# Mutating a minibinder against the cyclase DnrD

Our target was aklanonic acid methyl ester cyclase DnrD from Legionellaceae, possibly just one domain of it. The site lay mostly across its strands, with some loop and helix residues alongside.

Target sequence: MTNAIEKTVRRVFDEMWNQQNAALADELFSPKTSIHFSYDQAANLQDFKEALLQWYRAFPDLTHSIDDLFVSGDKVVTRWHGHGTHRNEFSGIPATGISVFYSGITIFRLDHNQQIAEAWVYSDLNDMITKMQQSQK

Starting binder, 64 residues with two helices facing the site: SKVKEALELQRRLMAKQQQQAYEYAVAAGKDSPEGIAKIDQFFAEMRAVFESVFDDLLAMEAAQ

Computed backbone of the complex, before any changes:
């Protein structure tokens, strides 16, 4: 059964990421959202929107695909992958032109407004960054 | 199953992130007992969230 919280999460991938629409984050995420991607950091909504713009510039053809989606109570778990081309500076690394690929798991917790209140991201992004660094040589 | 595959992938990625956190702490001089305990507590809390969700998903799958 598809429900409203699944729809919100699919729009994060299909629209926010895949149509490069950072402004959609204001609709899909709680104003007080917390997005965890490291042990000592969480992005608030504004930081996340700024990061999206950096991602879109660095990888203008980036596409994320949901490989699996599971719903449990107020949580949605996605297994996903992303693919694109490194065309502008990212993480201090000038454009390399290489194809990039990374994958991960994200757990989303949605609130009573069907907005993302919290998210935990686990990915092999650092492996992708290492490949970009190595291609500079 | 797809649930089990996702659980195994998440476990590998979380373990990798925890190892990288220890390596960062050592390199940054933040590897005091208190610093290590903060890393351990963070990952214990995240594991609790993740494992609870996957326990529910596996139970739902088994009830099919």
């Amino acid at each position: 059964m598809t429900n409203a919280i699944e729809k919100t999460v699919r729009r994060v991938f299909d629209e926010m990421w895949n149509q490069q629409n950072a402004a959609l984050a204001d609709e899909l995420f709680s104003p007080k959202t917390s997005i965890h991607f490291s042990y000592d950091q969480a992005a608030n909504l504004q930081d996340f929107k700024e990061a999206l713009l950096q991602w879109y510039r660095a990888f203008p053809d980036l596409t994320h695909s949901i490989d699996d989606l599971f719903v449990s109570g107020d949580k949605v778990v996605t297994r996903w992958h992303g693919h694109g081309t490194h065309r502008n500076e990212f993480s201090g690394i000038p454009a390399t032109g290489i194809s990039v690929f990374y994958s991960g798991i994200t757990i989303f917790r949605l609130d009573h407004n069907q907005q993302i209140a919290e998210a935990w991201v686990y990915s092999d992004l650092n492996d992708m960054i290492t490949k970009m660094q190595q291609s500079q040589k | 199953s797809k649930v089990k595959e996702a659980l195994e992938l998440q476990r590998r990625l979380m373990a990798k992130q925890q190892q990288q956190a220890y390596e960062y702490a050592v390199a940054a001089g933040k590897d005091s007992p208190e610093g290590i305990a903060k890393i351990d507590q963070f990952f214990a809390e995240m594991r609790a969230v993740f494992e609870s969700v996957f326990d529910d998903l596996l139970a739902m799958e088994a009830a099919q």

Every structure and every effect on binding here was computed, and none was measured. At each step, a script made a mutation in the running best binder, initially the starting design.

## Step 1: p.Lys38Leu

We began in the binder's second helix, where Lys38 had no steady partner on the target. The p.Lys38Leu form was predicted to grip about as tightly. Leucine only grazed the target's Tyr39, so the added hydrophobic surface probably had little to bury against.

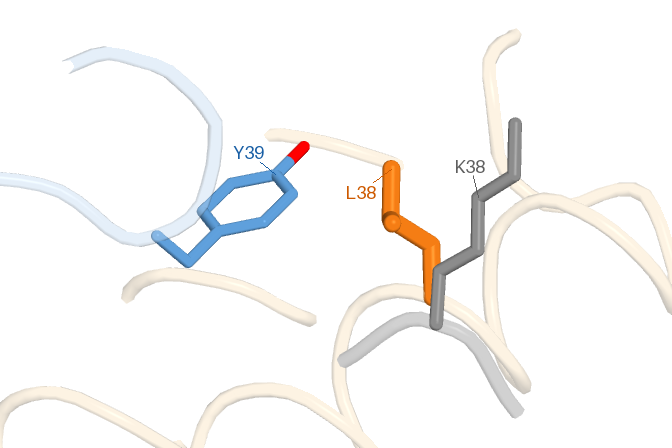
The p.Lys38Leu mutation near Tyr39, with the old side chain gray, the new one orange and target residues blue. Only one of the repeated predictions is pictured each time, with dashes for its possible hydrogen bonds; a bond that most other predictions lack is treated as absent in the text.

## Step 2: p.Ala6Trp

Ala6, in the first helix, rested against the target's Phe70. With tryptophan there, predicted recognition deteriorated. The new ring touched Phe70 and hydrogen-bonded to the target's Asp68, but the binder shifted, and its Lys2 and Val3 lost their hold. The ring was probably too bulky for the original fit.

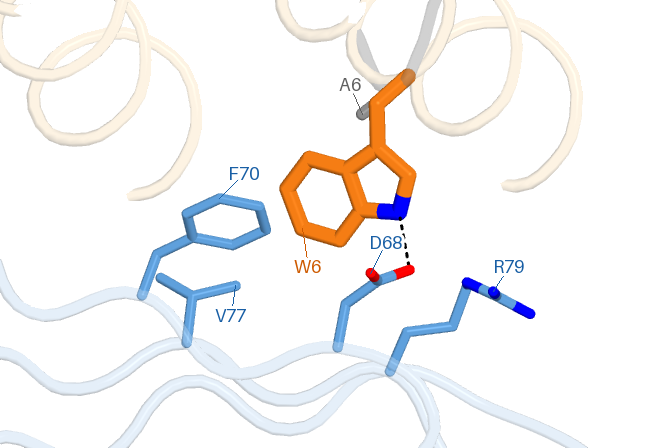
The p.Ala6Trp mutation with target Asp68, Phe70, Val77 and Arg79, the old binder overlaid on the new pose.

## Step 3: p.Ala6Asp

The same alanine beside the target's Phe70 next became aspartate. Against the running best, this variant lost on predicted affinity. Asp6 still touched Phe70, but the binder moved and its Lys2 lost a salt bridge to the target's Asp68. An uncompensated negative charge near Asp68 was a plausible cause.

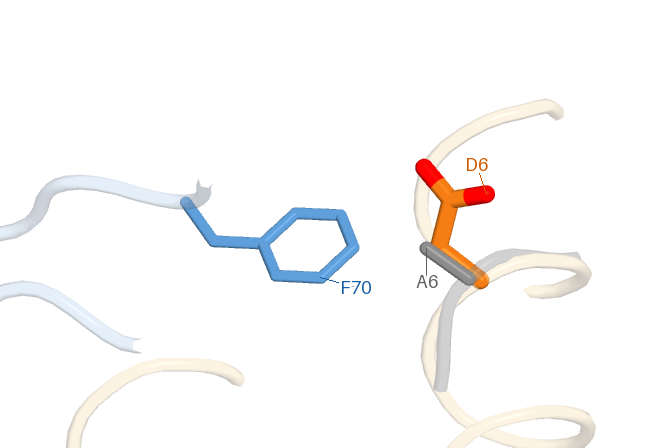
The p.Ala6Asp mutation with target Phe70, the old binder overlaid on the new pose.

## Step 4: p.Leu57Asp

Leu57, late in the second helix, lay against the target's Phe70 and Ser72. The p.Leu57Asp form gripped far less tightly in the prediction. Aspartate scarcely reached Phe70, and the binder shifted, pulling its Lys2 and Val3 off that ring too. A short, charged side chain apparently could not replace leucine's hydrophobic packing.

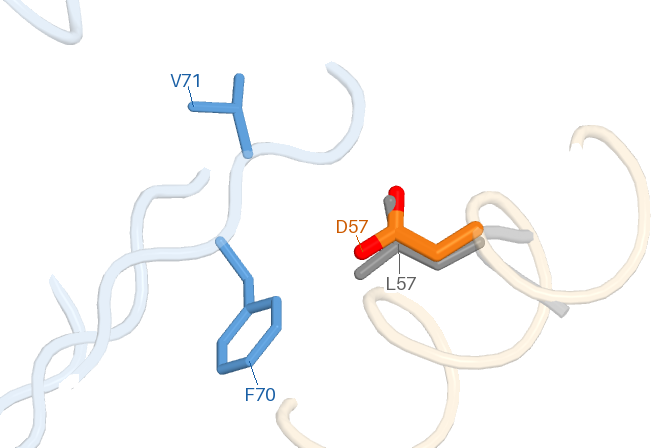
The p.Leu57Asp mutation with target Phe70 and Val71, the old binder overlaid on the new pose.

## Step 5: p.Met46Ala

Met46, in the second helix, touched the target's Trp120 and Tyr122. When it became alanine, computed recognition continued essentially unaltered. Alanine merely brushed Tyr122, which suggested that methionine's contacts, plausible as they looked, contributed little.

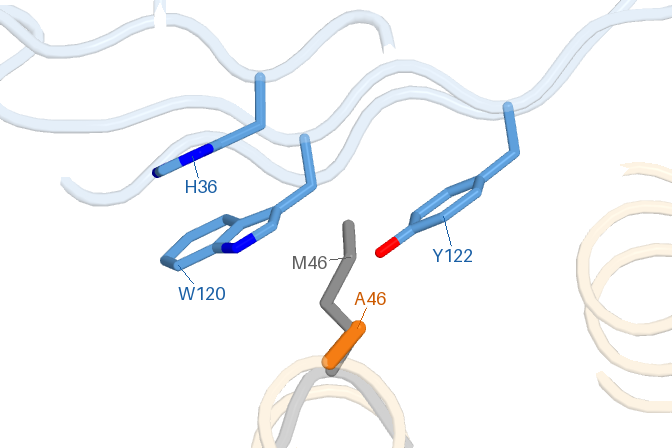
The p.Met46Ala mutation with target His36, Trp120 and Tyr122.

## Step 6: p.Leu9Asp

Back in the first helix, Leu9 leaned on the target's Arg79 and Ile105. The p.Leu9Asp variant trailed the running best on predicted affinity. Despite the nearby arginine, aspartate found no steady partner, and the pose changed. It was probably too short to reach the surface leucine had covered.

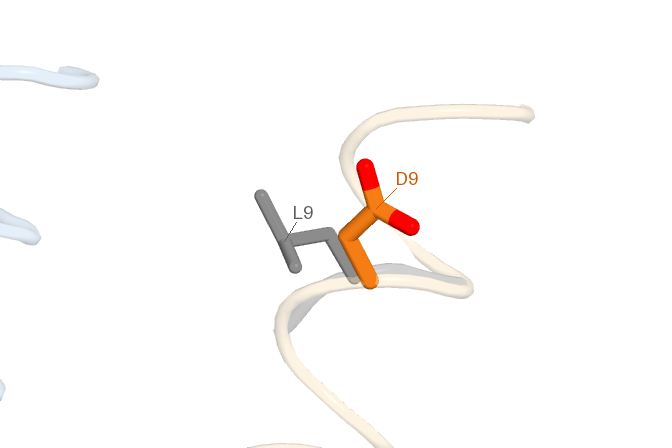
The p.Leu9Asp mutation, the old binder overlaid on the new pose, with no target residue close enough to draw.

## Step 7: p.Ala6Glu

We returned to Ala6, against the target's Phe70, with glutamate. This form was expected to grip about as tightly. The pose shifted, and Glu6 touched Phe70 and sat near the target's negative Asp68, but it also formed a salt bridge with the target's Arg79. That bridge, which the shorter aspartate lacked, may have offset the repulsion.

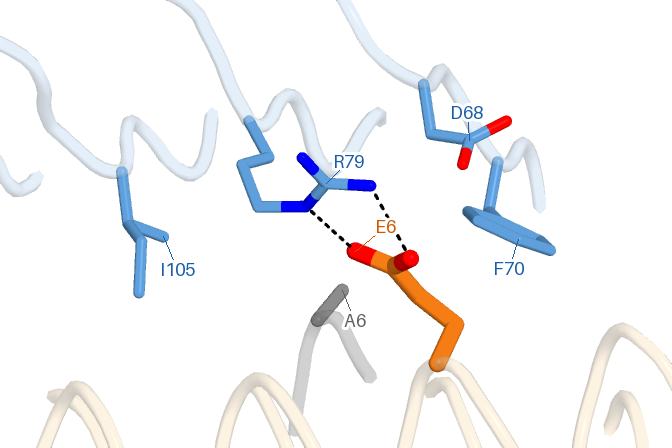
The p.Ala6Glu mutation with target Asp68, Phe70, Arg79 and Ile105.

## Step 8: p.Ala21Pro

Ala21, in the first helix, touched Tyr39 in a target loop. With proline there, predicted recognition improved, and this became the running best. Pro21 kept that contact, while the binder's Leu13 gained the target's Asp124 and its Phe50 gained Trp120; some other contacts disappeared. Proline tends to disturb helices, so a subtle reseating was possible.

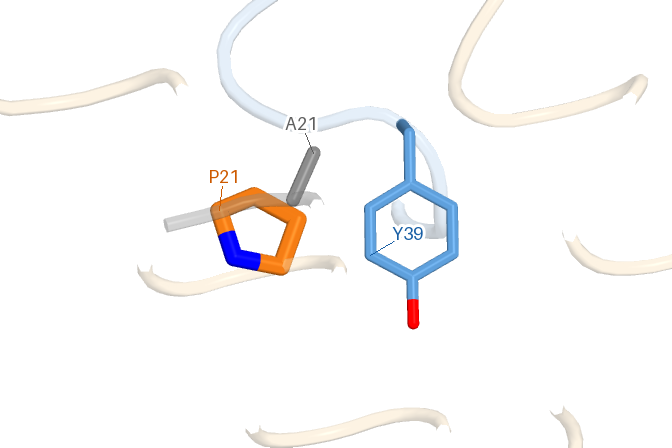
The p.Ala21Pro mutation with target Tyr39.

## Step 9: p.Leu57Val

With Pro21 carried forward, Leu57, against the target's Phe70 and Ser72, became valine. The variant fell far behind the running best on predicted affinity. Valine retained Phe70 but lost Ser72, and the binder shifted. Taken with the aspartate result, this suggested that leucine's reach and shape mattered, beyond its being hydrophobic.

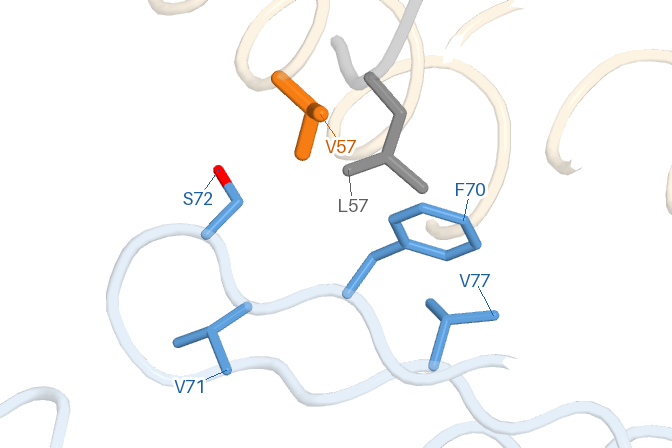
The p.Leu57Val mutation with target Phe70, Val71, Ser72 and Val77.

## Step 10: p.Glu45Lys

Glu45, in the second helix, sat close to the like charge of the target's Glu118. The p.Glu45Lys form had about the same modelled grip. Lysine removed the repulsion but made no steady contact, so this charge pairing seemed unimportant.

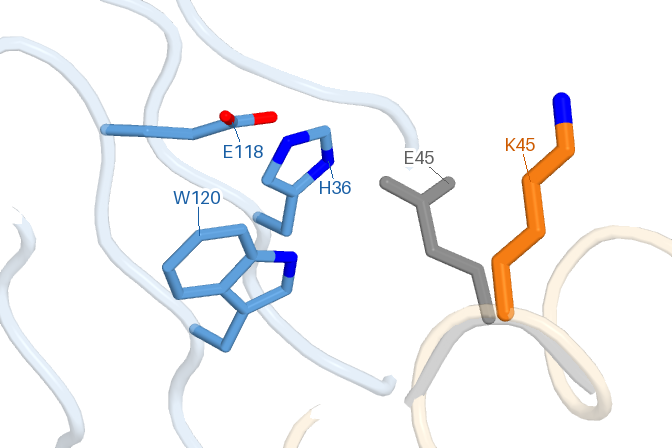
The p.Glu45Lys mutation with target His36, Glu118 and Trp120.

## Step 11: p.Met14Ser

Met14, in the first helix, lay against the target's Tyr122. Once it became serine, predicted recognition improved, giving a new running best. Serine still touched Tyr122, and the contacts did not explain the gain. Perhaps a smaller side chain let the ring sit more comfortably.

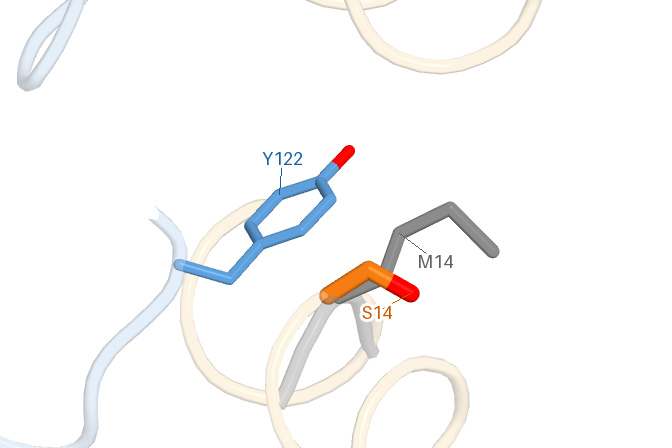
The p.Met14Ser mutation with target Tyr122.

## Step 12: p.Val3Ile

The binder now carried Ser14 and Pro21, and its Val3, near the start of the first helix, touched the target's Phe70. The p.Val3Ile variant roughly tied with the running best on predicted affinity. Isoleucine made the same contact, its extra carbon apparently adding little.

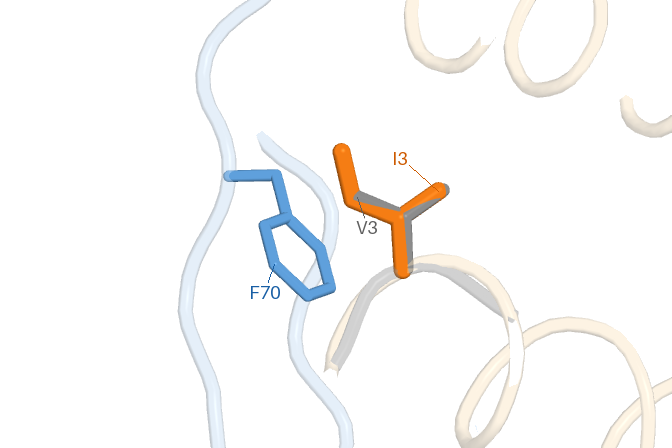
The p.Val3Ile mutation with target Phe70.

## Step 13: p.Pro21Ser

Next the binder's Pro21, against the target's Tyr39, became serine. This form was predicted to grip far more tightly and became the running best. Ser21 still touched Tyr39, now joined by the binder's Tyr24. The binder's Ser14 gained a hydrogen bond to the target's Tyr122, and its Gln20 one to Asp127.

Serine may have let the helix settle more favorably. Relief of proline strain could not be the whole story, since proline had beaten alanine.

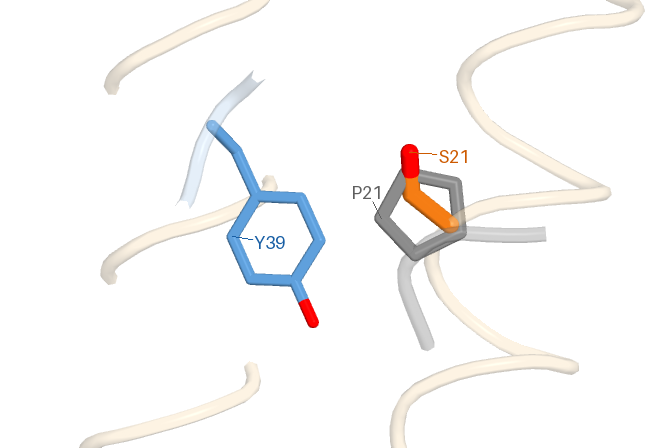
The p.Pro21Ser mutation with target Tyr39.

## Step 14: p.Phe50Leu

With Ser14 and Ser21 in place, we came to Phe50 in the second helix, which spanned the target's Ile105, Ile107, Trp120 and Tyr122. With leucine substituted, computed recognition deteriorated. Leu50 kept only Tyr122, and the binder's Ser14 lost its hydrogen bond to that residue. Leucine was probably too small to cover this broad hydrophobic patch.

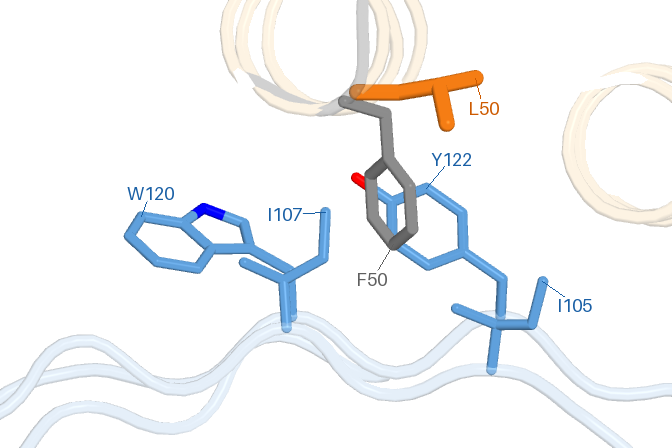
The p.Phe50Leu mutation with target Ile105, Ile107, Trp120 and Tyr122.

## Step 15: p.Val53Ile

One turn along, the binder's Val53 touched the target's Lys75 and Ile107. The p.Val53Ile variant drew about level with the running best on predicted affinity. Isoleucine also reached the target's Ser72 and Val77, but the binder's Leu57 lost Ser72, so the changes may have cancelled.

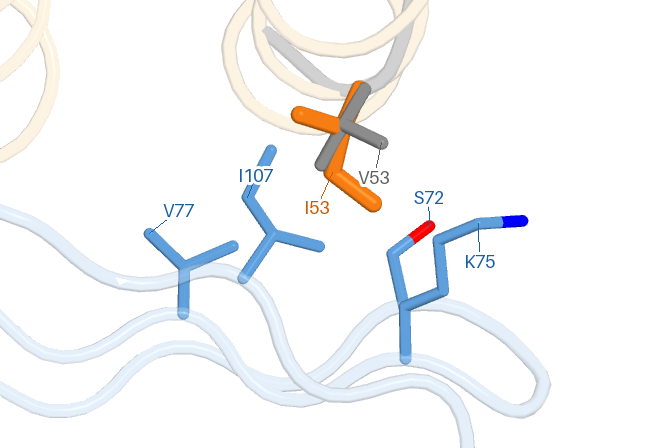
The p.Val53Ile mutation with target Ser72, Lys75, Val77 and Ile107.

## Step 16: p.Ser14Gly

The binder's Ser14 touched and hydrogen-bonded to the target's Tyr122. The p.Ser14Gly form was modelled to grip about as tightly. Glycine hardly met the ring, while the binder's Gln17 gained a hydrogen bond to the backbone of the target's Phe37. Serine's hydroxyl thus looked dispensable, and small size seemed the likelier advantage over methionine.

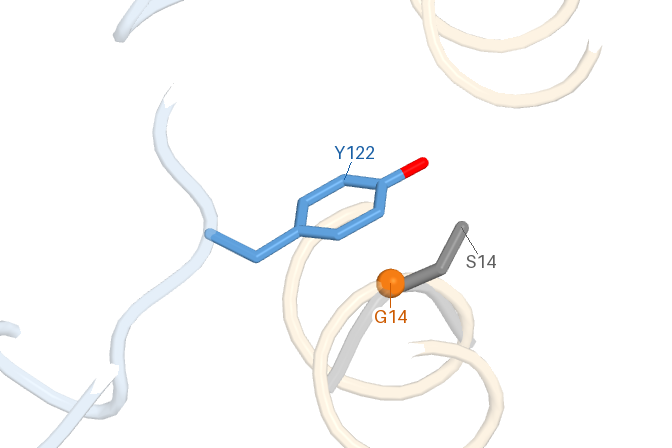
The p.Ser14Gly mutation with target Tyr122.

## Step 17: p.Leu9Glu

The binder's Leu9, against the target's Arg79 and Ile105, now became glutamate. Predicted recognition was essentially unchanged. Glu9 kept Ile105 without forming a salt bridge to Arg79. Its extra methylene may have preserved packing that aspartate could not, although aspartate was tested in an earlier binder.

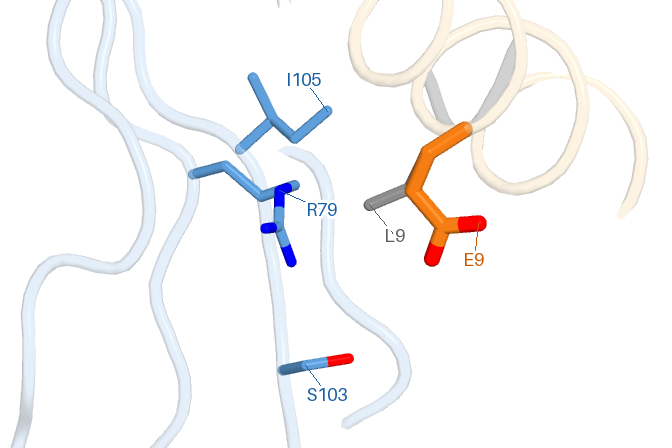
The p.Leu9Glu mutation with target Arg79, Ser103 and Ile105.

## Step 18: p.Phe50Arg

The binder's Phe50, spanning the target's Ile105, Ile107, Trp120 and Tyr122, next became arginine. Against the running best, the variant lost on predicted affinity. Arginine only skimmed Ile107 and Tyr122. Like leucine, it left much of the patch uncovered, and its charge was probably a poor match too.

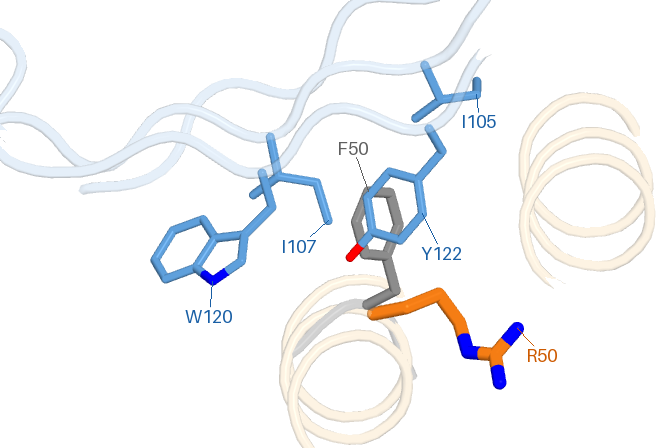
The p.Phe50Arg mutation with target Ile105, Ile107, Trp120 and Tyr122.

## Step 19: p.Leu13Met

Leu13, in the first helix, lay along the target's Tyr122, Ser123 and Asp124. The p.Leu13Met form had much the same predicted grip. Methionine traded Asp124 for the target's Gly104 and kept the rest, apparently an even exchange between similar hydrophobic residues.

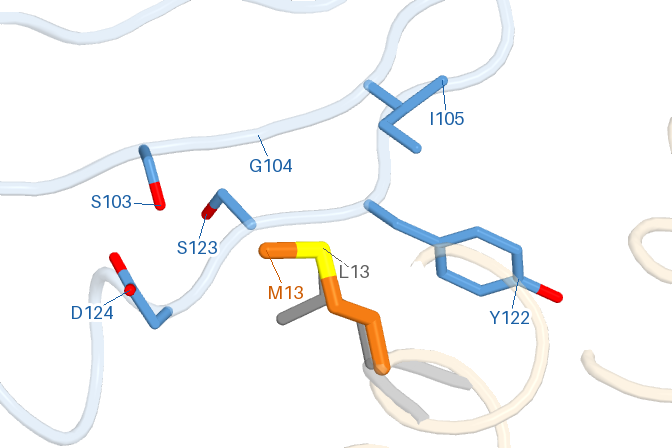
The p.Leu13Met mutation with target Gly104, Tyr122, Ser123 and Asp124.

## The resulting binder and what the target wants

The overall best came from step 13 and carried p.Met14Ser and p.Ala21Ser. It was predicted to bind far better than the starting design, with a confidently modelled interface.

Final sequence: SKVKEALELQRRLSAKQQQQSYEYAVAAGKDSPEGIAKIDQFFAEMRAVFESVFDDLLAMEAAQ

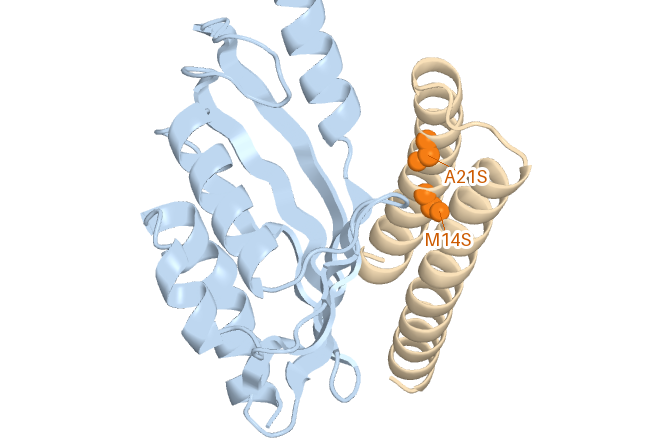
The whole final complex, with the target pale blue, the binder pale orange and the side chains that differ from the start as orange spheres.

The predictions favored keeping the binder's Phe50 as a broad aromatic over the target's Ile105, Ile107, Trp120 and Tyr122, and its Leu57 against Phe70 and Ser72. They also favored small residues facing the target's tyrosines: serine or glycine at binder position 14, beside Tyr122, and serine at 21, beside Tyr39.

Binder position 6 suited alanine or glutamate, and position 9 leucine or glutamate. Positions 3, 13 and 53 accepted similar hydrophobic residues, and the mutations at 38, 45 and 46 mattered little. The binder's Lys2 and Lys16 formed salt bridges with the target's Asp68 and Asp127, though neither lysine was tested directly.

What the predictions argued against was tryptophan at binder position 6, aspartate at 6 or 9, leucine or arginine at 50 and, above all, shortening Leu57 to valine or aspartate.